Q: The target is the ribonuclease VapC from Actinomycetes, with this sequence: MNEPLSPALLATNVVIDLGDGLDPNSLPGGALYLSAITLAELSAGVSAAKTADEQGARLRRLQWVESSFVPLPFDAEAARFYGQLYGRIRAAGRQPRRRLADLQIAAIAGAHGWPLVTRNPSDFAGLEKLVTAIGV

The starting minibinder is: MEEFKENLKIAEIELEKMKSGEIDSALVVLPEQDENGEFHPRLYVVNDPEDLARLIKKNRKYIKELEERQ

Backbone model:
Amino acid sequence: MNEPLSPALLATNVVIDLGDGLDPNSLPGGALYLSAITLAELSAGVSAAKTADEQGARLRRLQWVESSFVPLPFDAEAARFYGQLYGRIRAAGRQPRRRLADLQIAAIAGAHGWPLVTRNPSDFAGLEKLVTAIGV
Amino acid sequence: MEEFKENLKIAEIELEKMKSGEIDSALVVLPEQDENGEFHPRLYVVNDPEDLARLIKKNRKYIKELEERQ
């Protein structure tokens, strides 16, 4: 039984790429969400900009994001999912990737049962029982 | 409310572009009602003009209901 419009959670770098001209055809059709962790990363990025032009561009992206999404929280269920993802990565002899925020975002997606849209789907290889990663 | 109306106009323009073949996919922001009855913006990628037409029709109803509650 097919749902007409399926939800998906966007990783932070996919949200950034949307503002930088990512072709919408590369995304799964349906309702798109982002997490509060992504919002925090984008907000911090405005302050971290090294030029006024860059700061302005990042602020405009943040404003668009705030008008286009209500961010999903990293709640207790997501926190429990995070622990499962972390443990499974460690049991496979791997380290979590460079930023733990990416794993927290994946945990939000997993807790909702929604796919994660990411530029790095290989980071989630072997975790298909917990989270579905869609590469873009 | 004015953002939802403007976004609906944008979605209608995107639908006409899909019908004409100018674009294959539309990226639109439309209201979605949560479990508490509150409306929130939601981003959609729509690859089928029939799906976009349905979203637009649904959202015209939402906007009309919101106007009637005021």

A: All structures and binding changes here are computational predictions, not measurements.

Q: What happens with S25N and R42Q together in the binder?

A: Predicted affinity is about the same, so the starting design remains the running best. Binder N25 keeps the serine's hydrogen bond to target N25 but loses touch with target P24. Binder Q42 still meets target Y33, trading contact with A31 for a hydrogen bond to the L32 backbone.

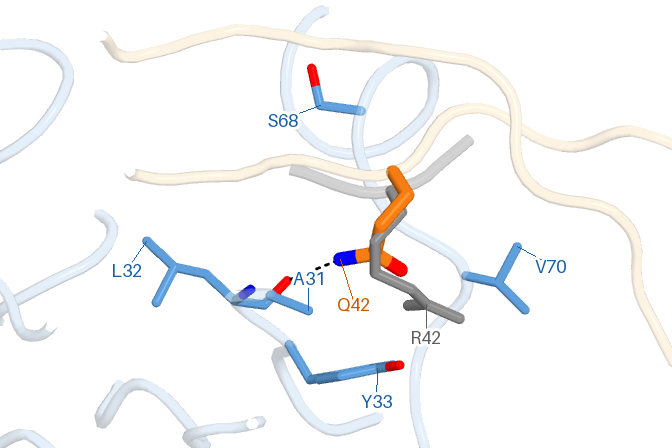
R42Q near target A31, L32 and Y33, with the old side chain gray, the new one orange and target residues blue. Only one of the repeated predictions is pictured each time, with dashes for its possible hydrogen bonds; the text follows the consensus of the predictions, so the two can differ.

Q: What about P41A, in the binder's second strand?

A: Predicted affinity is lower. The proline rests against target S67, S68 and V70, while the mutant cannot be placed reliably. The ring may supply both a fitting surface and a useful backbone constraint.

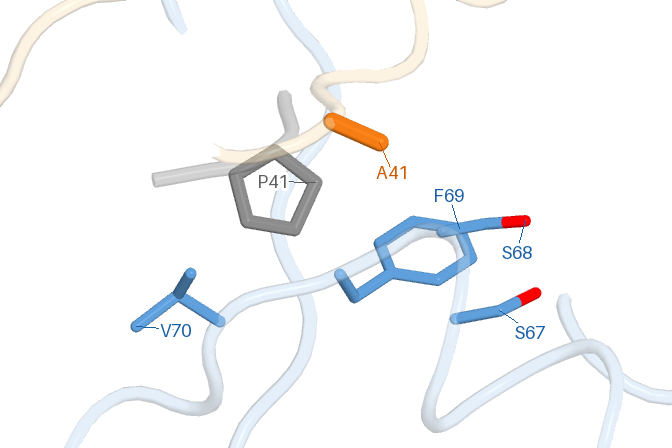
P41A beside target S67, S68 and V70.

Q: And D24Y, in a binder loop?

A: It leaves predicted affinity essentially unchanged. Aspartate only grazes target N25, and tyrosine lies more fully against it, but covering this polar residue seems to earn little.

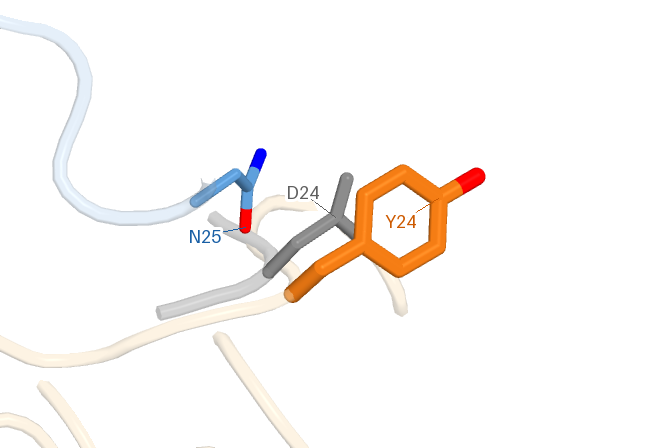
D24Y beside target N25.

Q: How does V29S, in the first strand, fare?

A: Predicted affinity holds level. Valine touches target S68, whereas serine makes no lasting contact with the target, so that touch appears dispensable here.

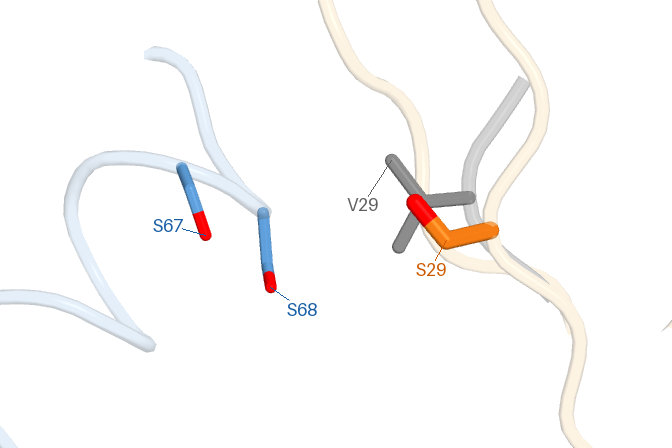
V29S near target S67 and S68.

Q: What does the loop swap N47L do?

A: It lowers predicted affinity. Asparagine just brushes target N25 and G29, and the mutant has no dependable binding geometry. Those faint contacts don't explain the loss, though asparagine may suit the loop's shape better.

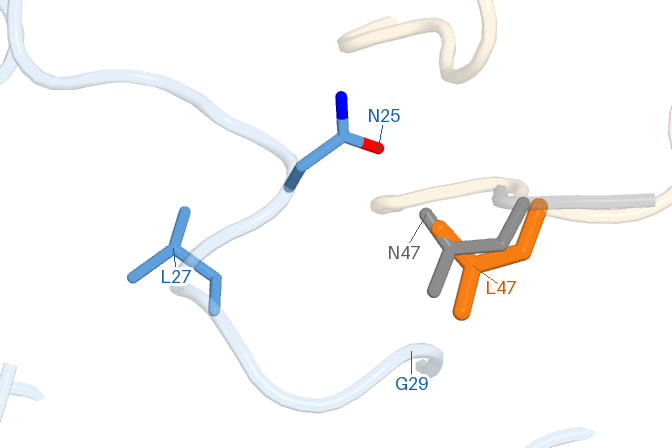
N47L near target N25, L27 and G29.

Q: And L43W, in the second strand?

A: There is no real change in predicted affinity. Leucine sits against hydrophobic target L32, W64 and F69, with backbone hydrogen bonds to L32 and S68. Tryptophan keeps these neighbors but loses the S68 bond. Elsewhere, binder R42 bonds to the target L32 backbone and binder D51 reaches target L5, while binder V29 and P41 lose target S68 and S67, respectively. Gains and losses may cancel.

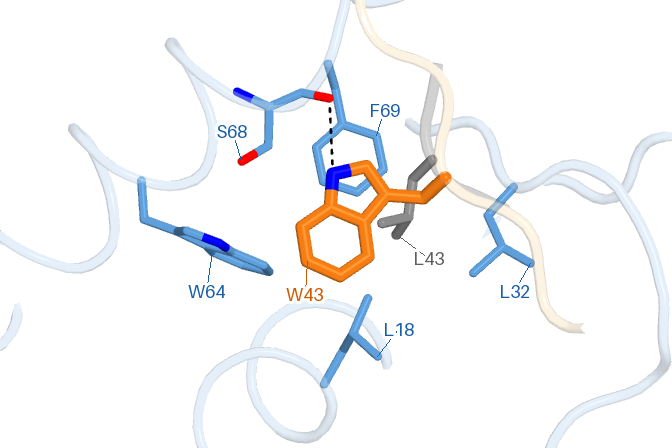
L43W among target L32, W64, S68 and F69.

Q: What about V45M, farther along that strand?

A: Predicted affinity is higher, and this mutant becomes the running best. Valine contacts target L27, G29 and L32. Methionine exchanges L32 for P24 and preserves the backbone hydrogen bond to target G30. Its longer, flexible, nonpolar side chain probably follows this stretch of the target more closely.

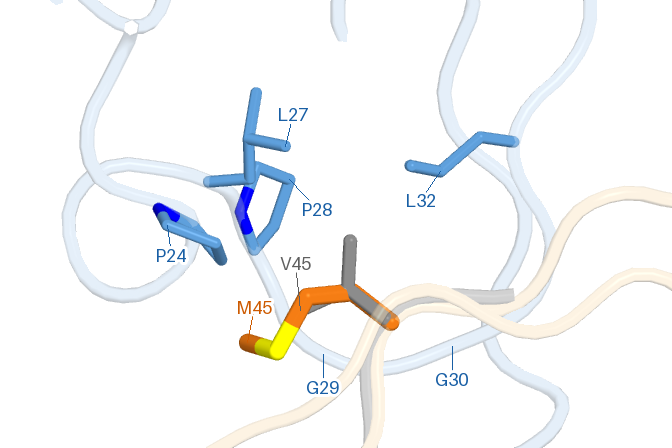
V45M near target P24, L27, G29 and L32.

Q: How does L30A, in the first strand, compare with that?

A: It raises predicted affinity and is carried forward with V45M. Neither side chain steadily touches the target, but binder D24 gains a hydrogen bond to target N25. The effect looks indirect, perhaps from the smaller residue letting the nearby loop settle differently.

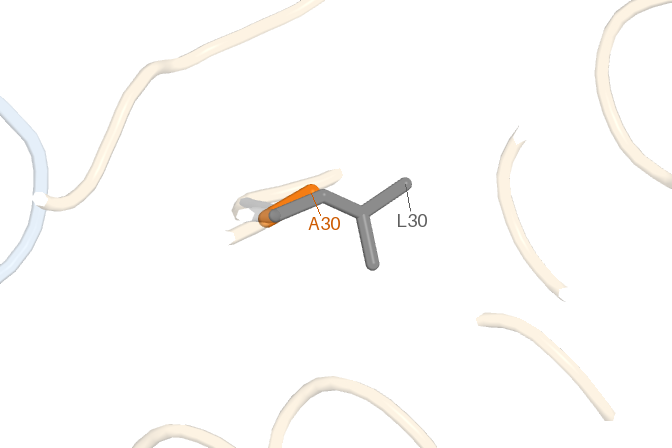
L30A, with no target residue close enough to be drawn.

Q: What comes of pairing E3T, in the first helix, with L27A, in the first strand?

A: Predicted affinity is far lower. Binder E3 had skimmed target S67, and binder L27 had leaned on target P24; the mutant's placement is uncertain. Losing leucine's nonpolar bulk is a plausible cause, but the two swaps can't be separated.

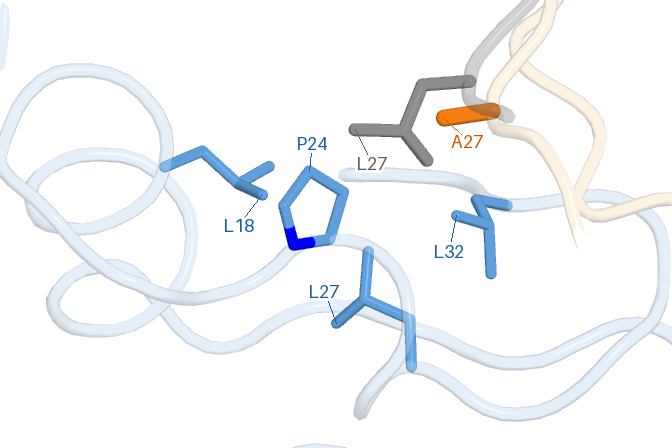
Binder L27A near target P24, L27 and L32.

Q: And E3K alone?

A: Predicted affinity stays about where it was. Lysine makes fuller contact with target S67 than glutamate does, yet neither that nor the reversed charge seems to matter much.

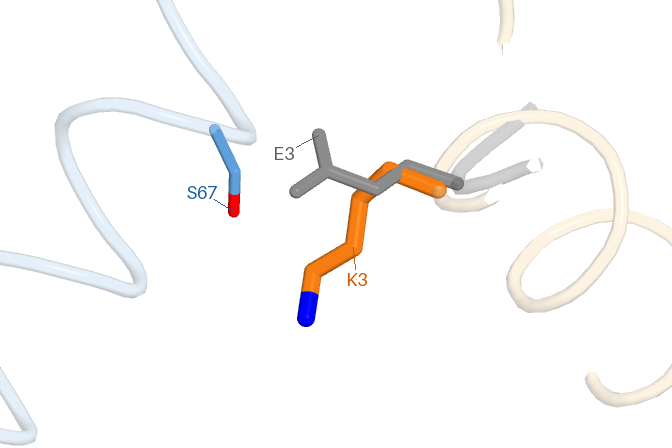
E3K beside target S67.

Q: What does L43M do?

A: This swap gives higher predicted affinity and joins the running best. Methionine keeps leucine's contacts with target L32, W64 and F69, and the backbone bonds to L32 and S68. The unchanged partners don't explain the gain, though a flexible chain might fit among them more comfortably.

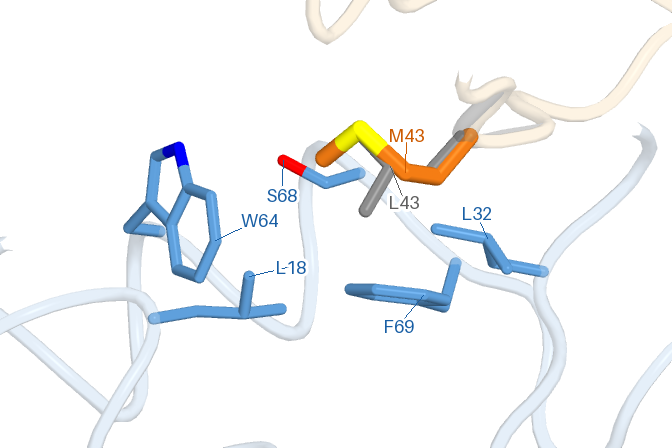
L43M among target L32, W64 and F69.

Q: What about its neighbor, with Y44V?

A: Predicted affinity is much the same, so tyrosine stays. Tyrosine touches target L5 and A31, valine only L5. Binder L27 gains contact with target L27, while binder R42 loses a hydrogen bond to target Y33 and binder M45 loses target P28. An aromatic ring seems optional here.

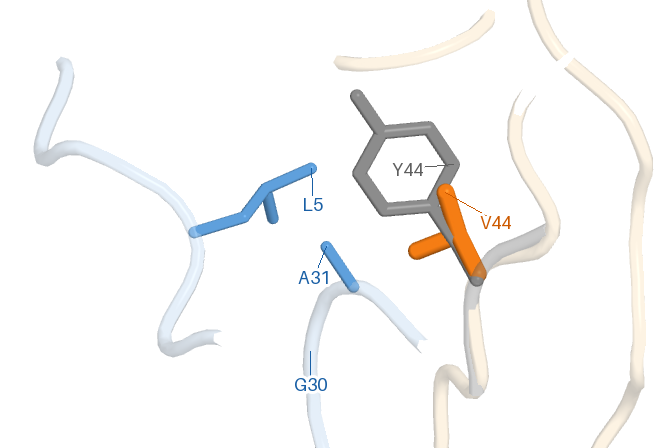
Y44V near target L5, G30 and A31.

Q: And Y44F together with R54K, in the second helix?

A: The pair lowers predicted affinity. Phenylalanine keeps target A31 but loses L5, and lysine gives up arginine's faint touch on target M1, although binder L27 gains target L27. Both swaps are chemically conservative, and either could be responsible.

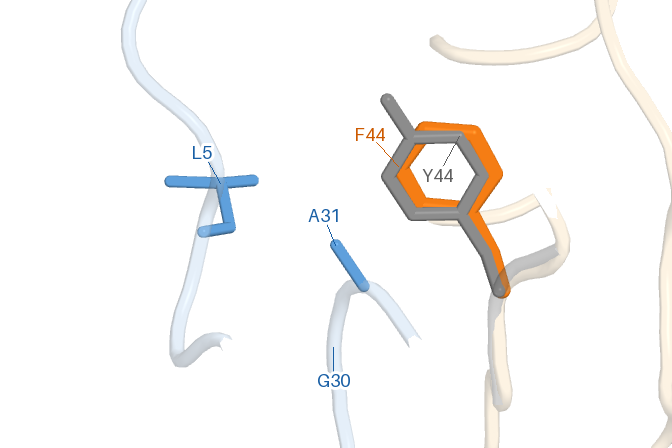
Y44F near target L5, G30 and A31.

Q: How does R42Q fare by itself?

A: Predicted affinity hardly moves, and arginine is retained. It lies against target A31 and Y33 and hydrogen bonds to Y33. Glutamine still touches Y33 but bonds to the target L32 backbone, apparently an even trade between long polar side chains.

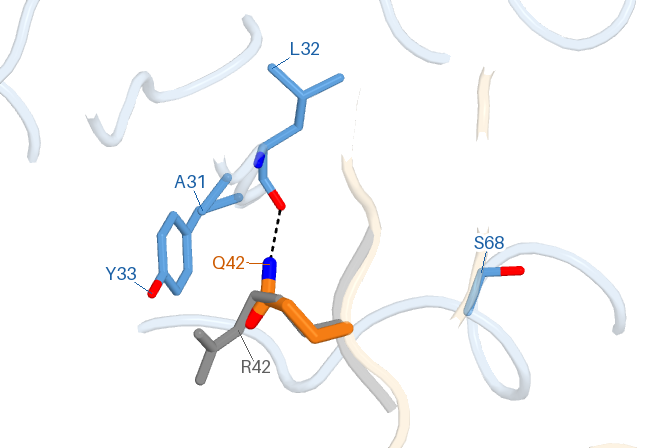
R42Q beside target A31, L32 and Y33.

Q: What happens with E3R and P41I?

A: Predicted affinity is much lower. Arginine, like glutamate, only grazes target S67. Isoleucine keeps proline's contacts with target S67 and S68 and adds F69, and binder M45 gains target L32, but binder M43 loses its backbone bond to target S68. Replacing proline may distort the strand, which would fit P41A, though this mutant doesn't isolate that swap.

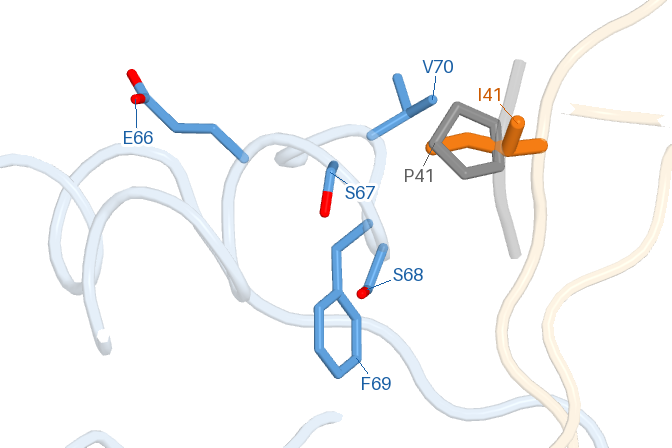
P41I beside target S67, S68 and F69.

Q: And E32Y, in the first strand, combined with M43L?

A: Predicted affinity is higher, making this the running best. Binder position 32 has no lasting target contact before or after. The restored L43 still meets target L32, W64 and F69, without the backbone bond to S68, and binder L27 gains target L27. This mutant differs from the running best after L30A only by E32Y, so tyrosine seems to help indirectly. Whether leucine beats methionine alongside it is unknown.

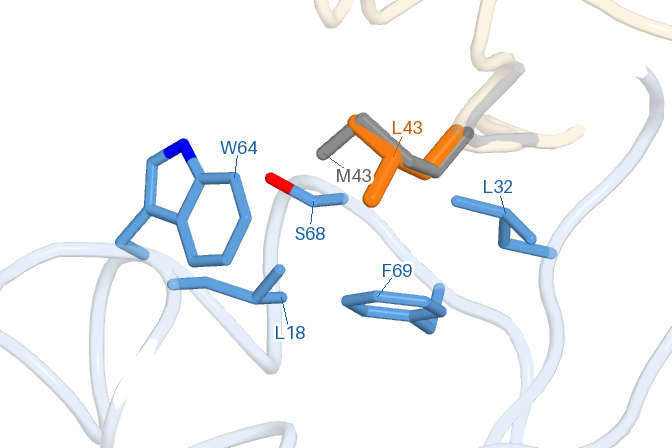
M43L among target L32, W64, S68 and F69.

Q: What does V29W do?

A: It sends predicted affinity far lower. Valine touches only target S68, while tryptophan also reaches W64 and F69. Binder L43 then loses target W64 and picks up L18, and binder P41 loses target S67. Since serine was tolerated earlier, the likely problem is bulk displacing the neighboring strand.

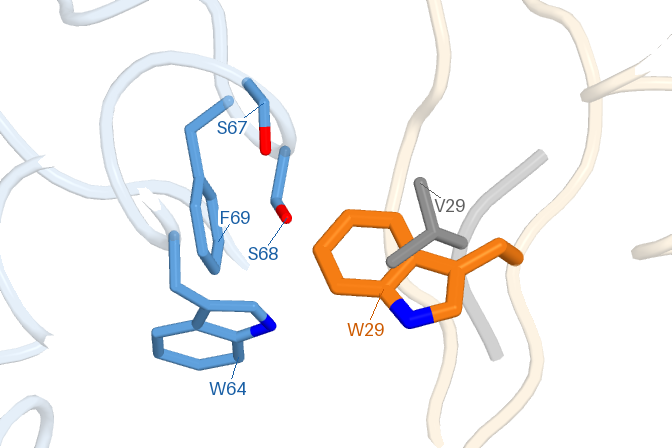
V29W near target W64, S68 and F69.

Q: What about L27I in the binder?

A: Predicted affinity is sharply lower. Both side chains contact target P24 and L27, so the partners alone offer no explanation. Isoleucine branches closer to the backbone, which may fit this spot poorly.

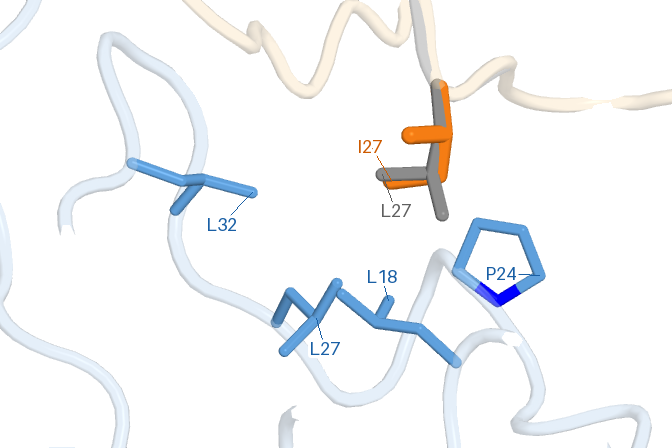
Binder L27I beside target P24 and L27.

Q: And R54A?

A: Predicted affinity is effectively unaltered, and the swap isn't kept. Arginine has no steady target contact in the running best. Alanine touches target M1, but a contact at the chain's tip probably offers little.

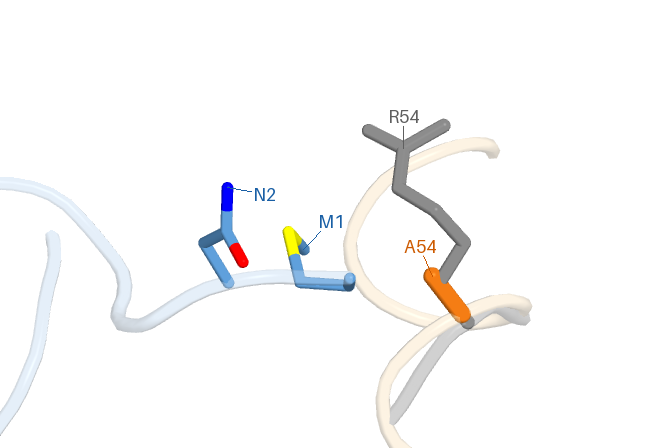
R54A near target M1 and N2.

Q: Which design comes out best overall?

A: The one carrying L30A, E32Y and V45M, with a confidently modelled interface and far higher predicted affinity than the start: MEEFKENLKIAEIELEKMKSGEIDSALVVAPYQDENGEFHPRLYMVNDPEDLARLIKKNRKYIKELEERQ

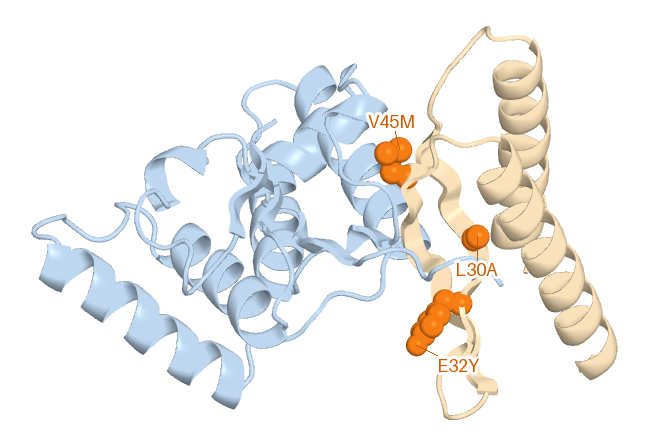
The final complex, with the target pale blue, the binder pale orange and the side chains changed by L30A, E32Y and V45M as orange spheres.

Q: What does this target want from a binder?

A: The predictions favor a strand whose backbone hydrogen bonds to target L32 and G30, through binder positions 43 and 45, with nonpolar side chains at both. Leucine or methionine at 43 suits target L32, W64 and F69, and methionine at 45 covers target P24 and L27 through G29. They also favor binder P41 against target S67 and S68, leucine specifically at binder 27, and a small residue at binder 29.

Around that core, binder H40 meets target V70, binder D24 and S25 hydrogen bond to target N25, and binder 42 takes arginine or glutamine beside target Y33. Binder A30 and Y32 appear to help without steadily touching the target. The predictions argue against replacing binder P41 or L27, putting leucine at binder 47, or crowding binder 29 with tryptophan. Extra contacts seem to be worth little when they unsettle the strand that carries the interface.